Substitutions in a minibinder against a phage antirepressor KilAC domain

The target was a phage antirepressor KilAC domain-containing protein from Gammaproteobacteria, or possibly one domain of it. Its site comprised two helical stretches and the short loop between them.

Target sequence: MNRDLNQAAAVLGIGPRKLRDQLRERGIINHQGELACRYRDKGHLYTETRSRWNKAIKGWSHYGVVIVTEAGIGWLAQQLAKPIVQKDAA

Starting binder, 63 residues: SSELSKEIDELWEKIPKSKSKEASKLFKKFMKKNKGKEFSEDQRDDLNALRLLIELKAEAEAQ

Modelled complex:
Amino acid sequence: MNRDLNQAAAVLGIGPRKLRDQLRERGIINHQGELACRYRDKGHLYTETRSRWNKAIKGWSHYGVVIVTEAGIGWLAQQLAKPIVQKDAA
Amino acid sequence: SSELSKEIDELWEKIPKSKSKEASKLFKKFMKKNKGKEFSEDQRDDLNALRLLIELKAEAEAQ
């Protein structure tokens, strides 16, 4: 079963806001919430492209949604259990 | 909204550690206390995910 980040957060037992904050801190998503290139096409996470009609420009706008696969749930649980490597003080 | 976010954060500290019946009580108490208030999109996401987590807990406990 493939899940958006809100659904994945529930399964992982953490708030979606905290999950996104963790993913940004670990470099899995960028500041805009887009999946980082090195994590694409690994079978854990992927981007689903969606479209929305934009009346202001009279055309389709495209945006990405991060999707978590079944394997991605376990992989995320492992990533979130790891400390973030920081070299500035210790 | 800041106070609401703090209350939601407290639910996220307690509910994952609770069995489904206690978790449901905590969630219902929060929703009753805050009935009629407007939630931001982030707050709605957090609350909807809590609702789903409580359902998952109940399903796991029934097995």

From the binder's first helix, Asp9 formed a salt bridge with target Arg17, and Trp12 lay across target Gly13, Ile14, Gly15 and Pro16. From its third helix, Asp45, Asp46 and Ala49 gathered around target Pro16, while Leu52 and Leu56 met target Ala10 and Val11, respectively. Nothing was measured; all structures and outcomes here were computed predictions. Each round altered the binder, starting from the best design so far, and only improvements were carried forward.

Round 1 tried P16K, and the predicted binding verdict was unfavorable. The binder's own Pro16, in the first helix, only grazed target Gly13. Lysine did the same, so the contacts did not explain the loss.

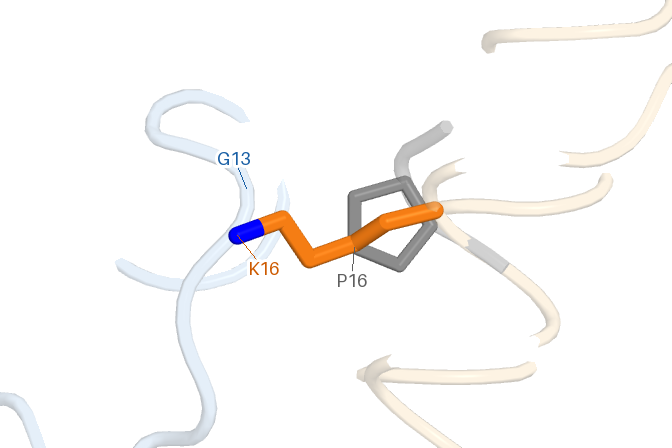
P16K beside target Gly13, with the old side chain gray, the new one orange and the target blue. Only one of the repeated predictions is pictured each time, with dashes for its possible hydrogen bonds; only those that persist from model to model count as bonds in the text.

For P16V, in round 2, predicted affinity fell sharply. The binder could no longer be placed reliably on the target. Valine's branched side chain may have fitted poorly, though proline's faint contact with target Gly13 offered little explanation.

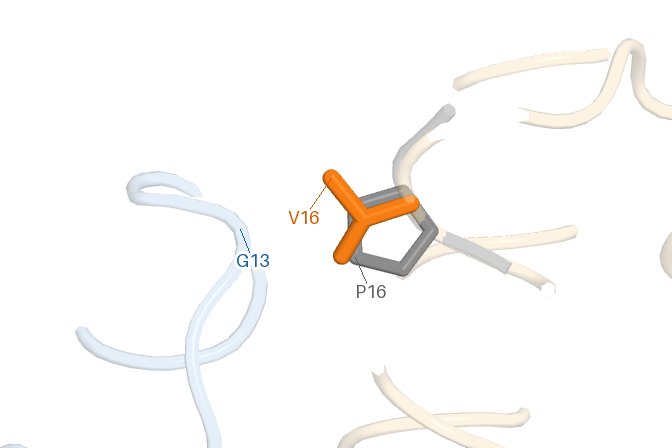
P16V laid onto the earlier pose, with target Gly13.

In round 3, D45F+L56D seemingly had much lower modelled affinity than the best design so far. Binder Asp45 had hydrogen-bonded to target Asn6, and Leu56 had covered target Val11; now no dependable complex emerged. Removing a polar partner or putting charge against a hydrophobic residue could each have been responsible.

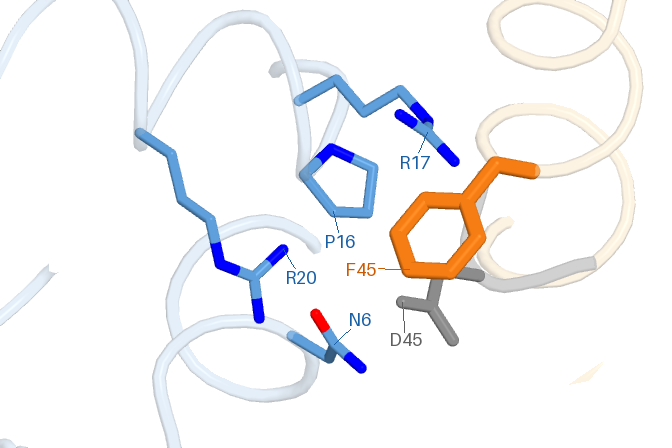
D45F with target Asn6, Pro16, Arg17 and Arg20.

Round 4 combined W12F+P16I+A49W+L56M, and the computed verdict was strongly unfavorable. The binder's position became uncertain. A smaller ring over the target loop, or a bulky tryptophan against target Pro16, might have spoiled the fit, but the effects could not be separated.

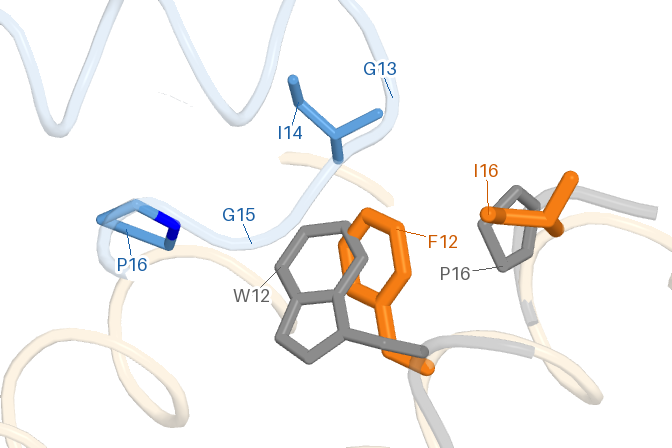
W12F+P16I laid onto the earlier pose, with target Gly13 through Pro16.

With W12H+D46F+A49V+L52M in round 5, expected affinity dropped steeply. No convincing arrangement remained. Among the residues replaced, Trp12 had covered the target loop and Asp46 had hydrogen-bonded to the backbone of target Arg17, although no single substitution could be blamed.

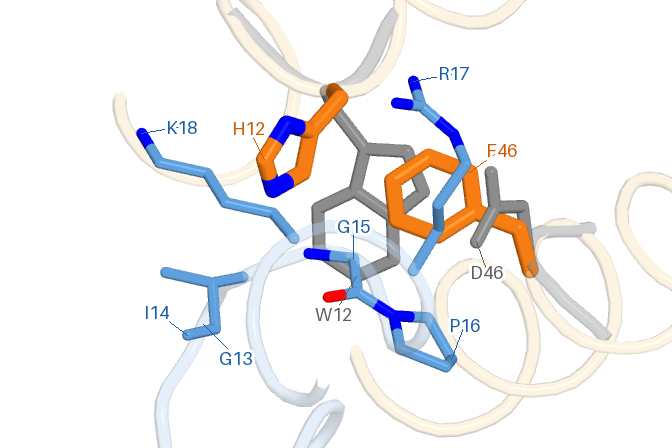
W12H+D46F laid onto the earlier pose, with target Gly13 through Lys18.

In round 6, K35R+D42E appeared to have higher predicted affinity, and both substitutions were kept. Binder position 35, in a loop, made no lasting target contact either way. In the third helix, Glu42 just reached target Arg17, which aspartate had not. A longer acid approaching a positive charge plausibly helped, but it was not tested alone.

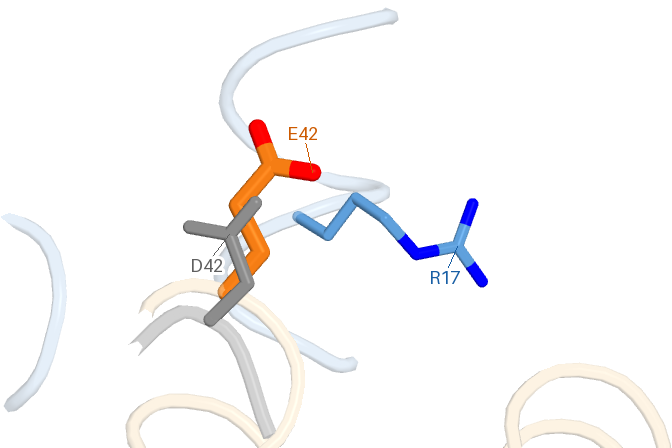
D42E with target Arg17.

For round 7, E13D+L52K, the modelled verdict was heavily unfavorable. In the best design so far, Glu13 formed a salt bridge with target Lys18, and Leu52 rested against target Gln7 and Ala10. The variant had no reliable placement, perhaps because the shorter acid lost reach or lysine brought charge onto a nonpolar patch.

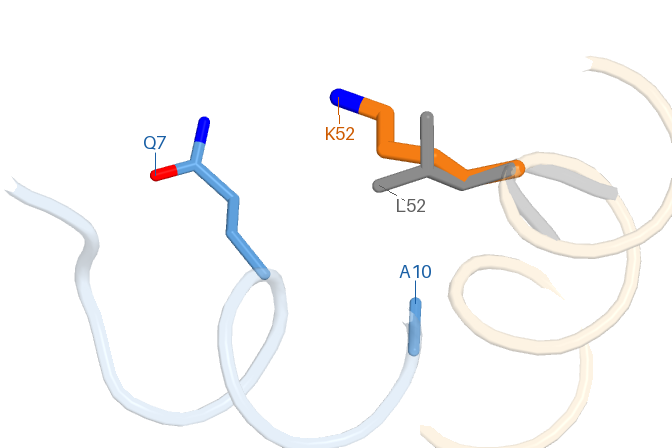
L52K laid onto the earlier pose, with target Gln7 and Ala10.

For L53Y, in round 8, predicted affinity rose, and tyrosine was retained. Leucine in the binder's third helix had only brushed target Ala10 and Gly13, whereas tyrosine settled against both. Such small residues leave a shallow surface, which a broad ring probably covered better.

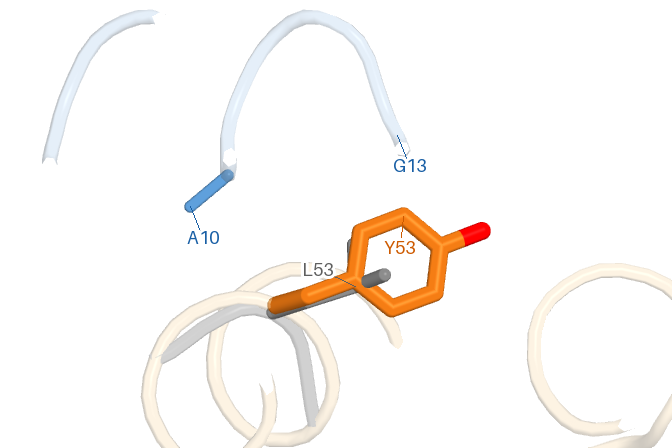
L53Y with target Ala10 and Gly13.

In round 9, Y53D showed far lower computed affinity. With the ring gone from target Ala10 and Gly13, the complex became uncertain. A short, charged side chain presumably covered little and was costly to remove from water.

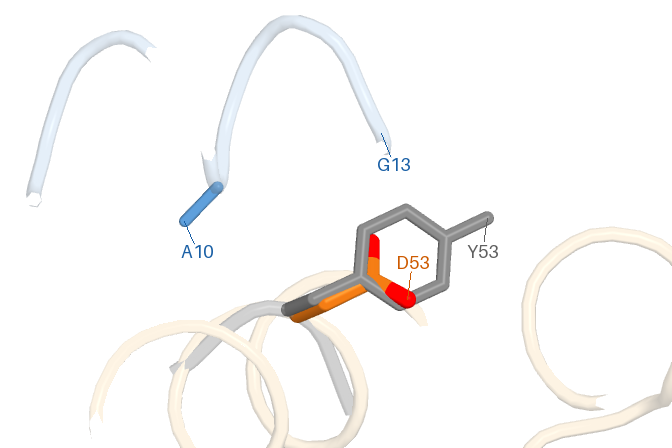
Y53D laid onto the earlier pose, with target Ala10 and Gly13.

Round 10 returned to P16K, and the predicted verdict was favorable, so lysine stayed. Both residues again only skimmed target Gly13, leaving the gain unexplained. The binder now carried K35R+D42E+L53Y, and the reversal from round 1 suggested that a substitution's value can depend on the surrounding sequence.

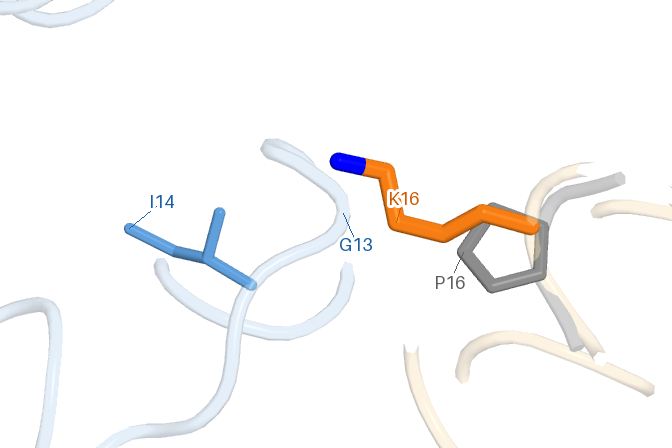
P16K with target Gly13 and Ile14.

With S2Y in round 11, expected affinity stayed level, and serine remained. Neither side chain, at the start of the binder's first helix, held a target contact, so the ring apparently had nothing to cover.

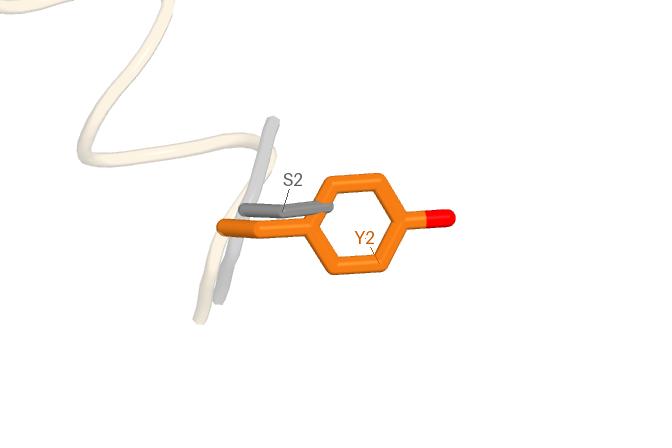
S2Y, with no target residue near enough to draw.

In round 12, K29A seemed about equal in modelled affinity to the best design so far and was not adopted. This position in the binder's second helix lay away from the target, which probably made its charge dispensable.

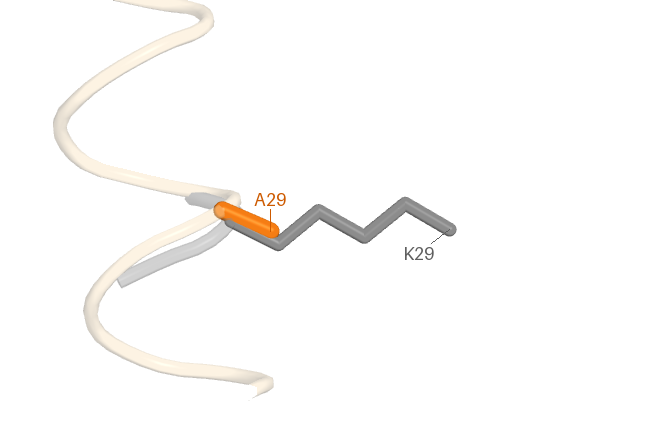
K29A, with no target residue near enough to draw.

Round 13 tried A49I, and the computed verdict was strongly unfavorable. Alanine had touched target Pro16, while isoleucine also reached target Asn6, Ala9 and Ala10. Binder Leu56 gained contact with target Ala10, but Asp45 lost its packing against target Asn6. The extra bulk may have disturbed a close fit: more contacts did not make a better design.

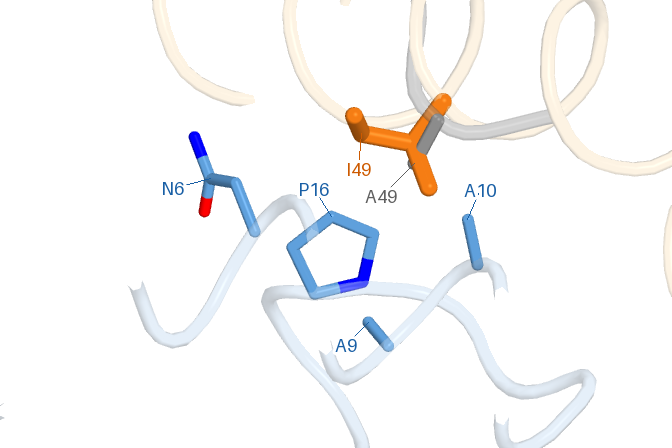
A49I with target Asn6, Ala9, Ala10 and Pro16.

For D46I, in round 14, predicted affinity plunged. Aspartate had rested on target Pro16 and engaged target Arg17 through both a backbone hydrogen bond and a salt bridge. The variant could not be positioned with confidence, suggesting that a branched hydrophobe suited this polar spot poorly.

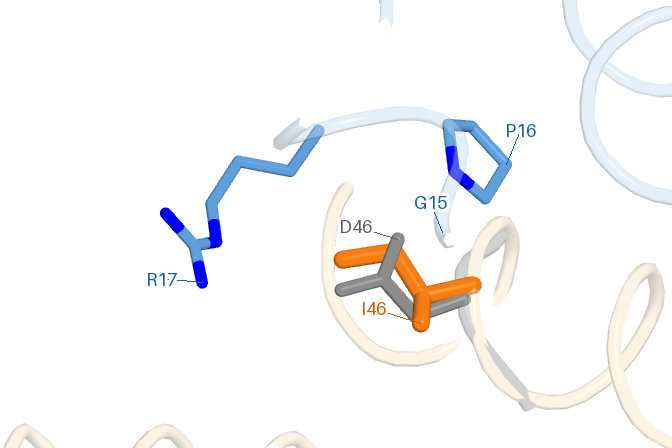
D46I laid onto the earlier pose, with target Gly15, Pro16 and Arg17.

In round 15, K28R+S40T appeared roughly unchanged in expected affinity and was set aside. These conservative substitutions, in the binder's second helix and a loop, had no persistent target contact before or after.

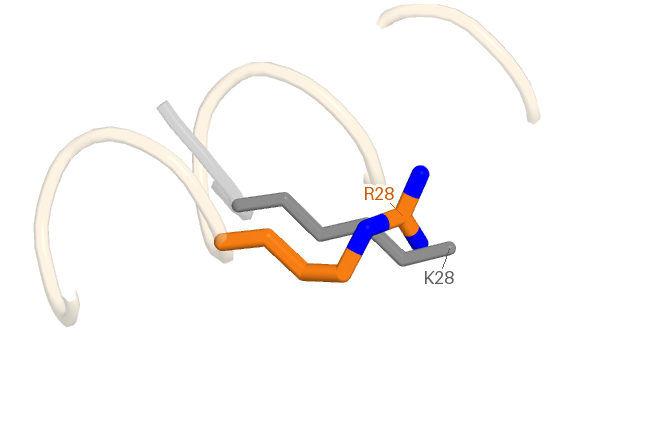
K28R, with no target residue near enough to draw.

For round 16, D46N, the predicted verdict was neutral, so aspartate remained. Asparagine still lay against target Pro16 but lost both bonds to target Arg17. Binder Trp12 also lost packing on target Gly13, as did Asp45 on target Asn6. In possible compensation, binder Glu13 and Glu42 gained salt bridges to target Lys18 and Arg17, respectively, and Ala49 reached target Asn6. Compared with isoleucine, this suggested that shape and polarity mattered more here than charge.

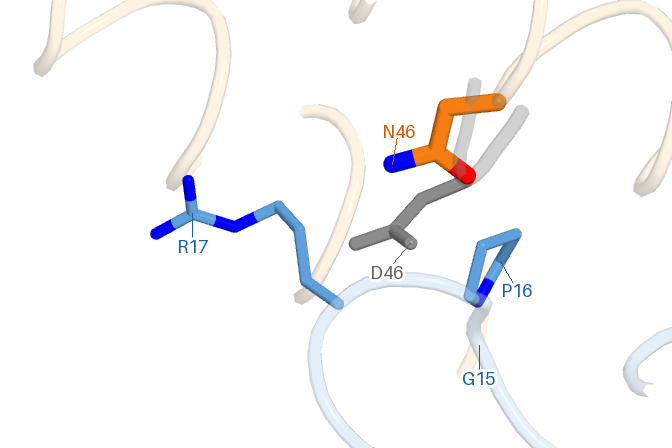
D46N with target Gly15, Pro16 and Arg17.

With S5T+E7D+S18M+A23G in round 17, modelled affinity rose, and all four were kept. Thr5, in the binder's first helix, leaned on target Arg17, where serine had made no stable contact. The other positions stayed off the interface. Threonine's extra methyl group may have contributed, but the gain belonged to the set.

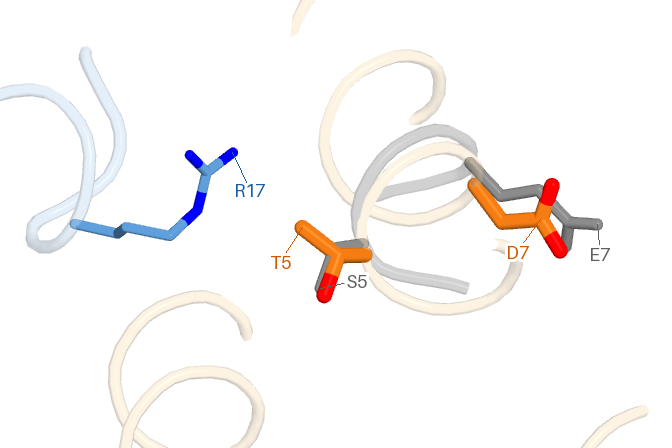
S5T+E7D with target Arg17.

In round 18, D9E+A49K showed much lower predicted affinity. Binder Asp9 had paired with target Arg17 and touched target Lys18, while Ala49 sat against target Pro16. No trustworthy complex remained. Crowding at position 49 would agree with round 13, although the longer acid could also have hurt.

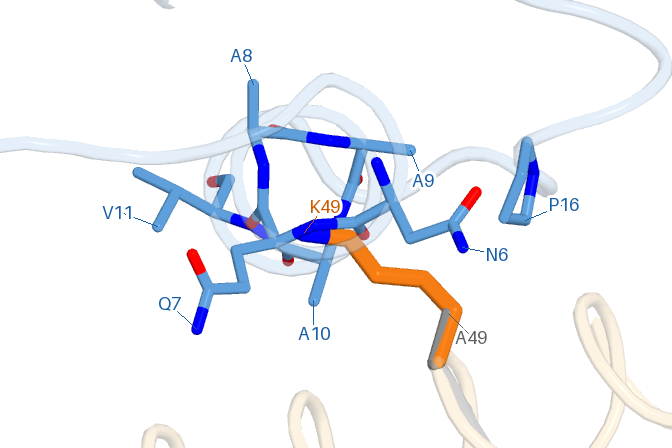
A49K laid onto the earlier pose, with target Asn6 through Val11 and Pro16.

The best design overall came from round 17. It carried S5T+E7D+P16K+S18M+A23G+K35R+D42E+L53Y and was predicted to bind far better than the start, with a confidently modelled interface.

Final sequence: SSELTKDIDELWEKIKKMKSKEGSKLFKKFMKKNRGKEFSEEQRDDLNALRLYIELKAEAEAQ

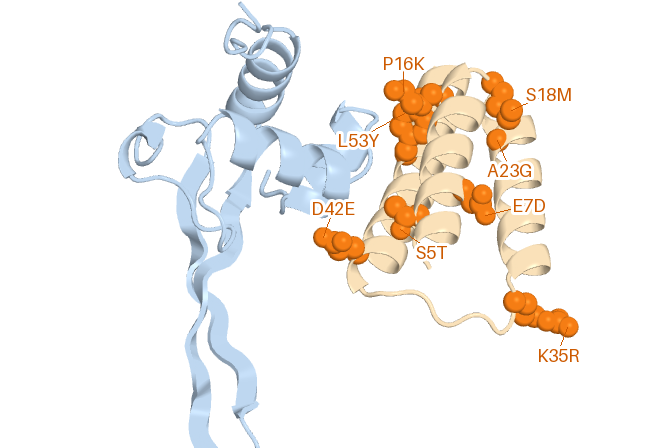
The whole final complex, with the target pale blue, the binder pale orange and side chains that differ from the start as orange spheres.

The predictions favored a binder that covered the target's small residues with broad or hydrophobic side chains: Trp12 over the target's Gly13 to Gly15 loop, Tyr53 on target Ala10 and Gly13, Leu52 on target Gln7 and Ala10, and Leu56 on target Val11. Binder Lys16 hydrogen-bonded to the backbone of target Gly13 in the final complex, though it had helped only after other substitutions.

Around target Pro16, they favored a small Ala49 flanked by Asp45 and a compact polar residue at binder position 46, either aspartate or asparagine. Target Arg17 was best met by a largely acidic rim of binder Asp9, Glu42 and Asp46, joined by Thr5. The predictions argued against bulk at binder position 49, a hydrophobe at 46, valine at 16 and aspartate at 53, and less certainly against charge at 52 or 56. Rounds confined to positions away from the interface changed little.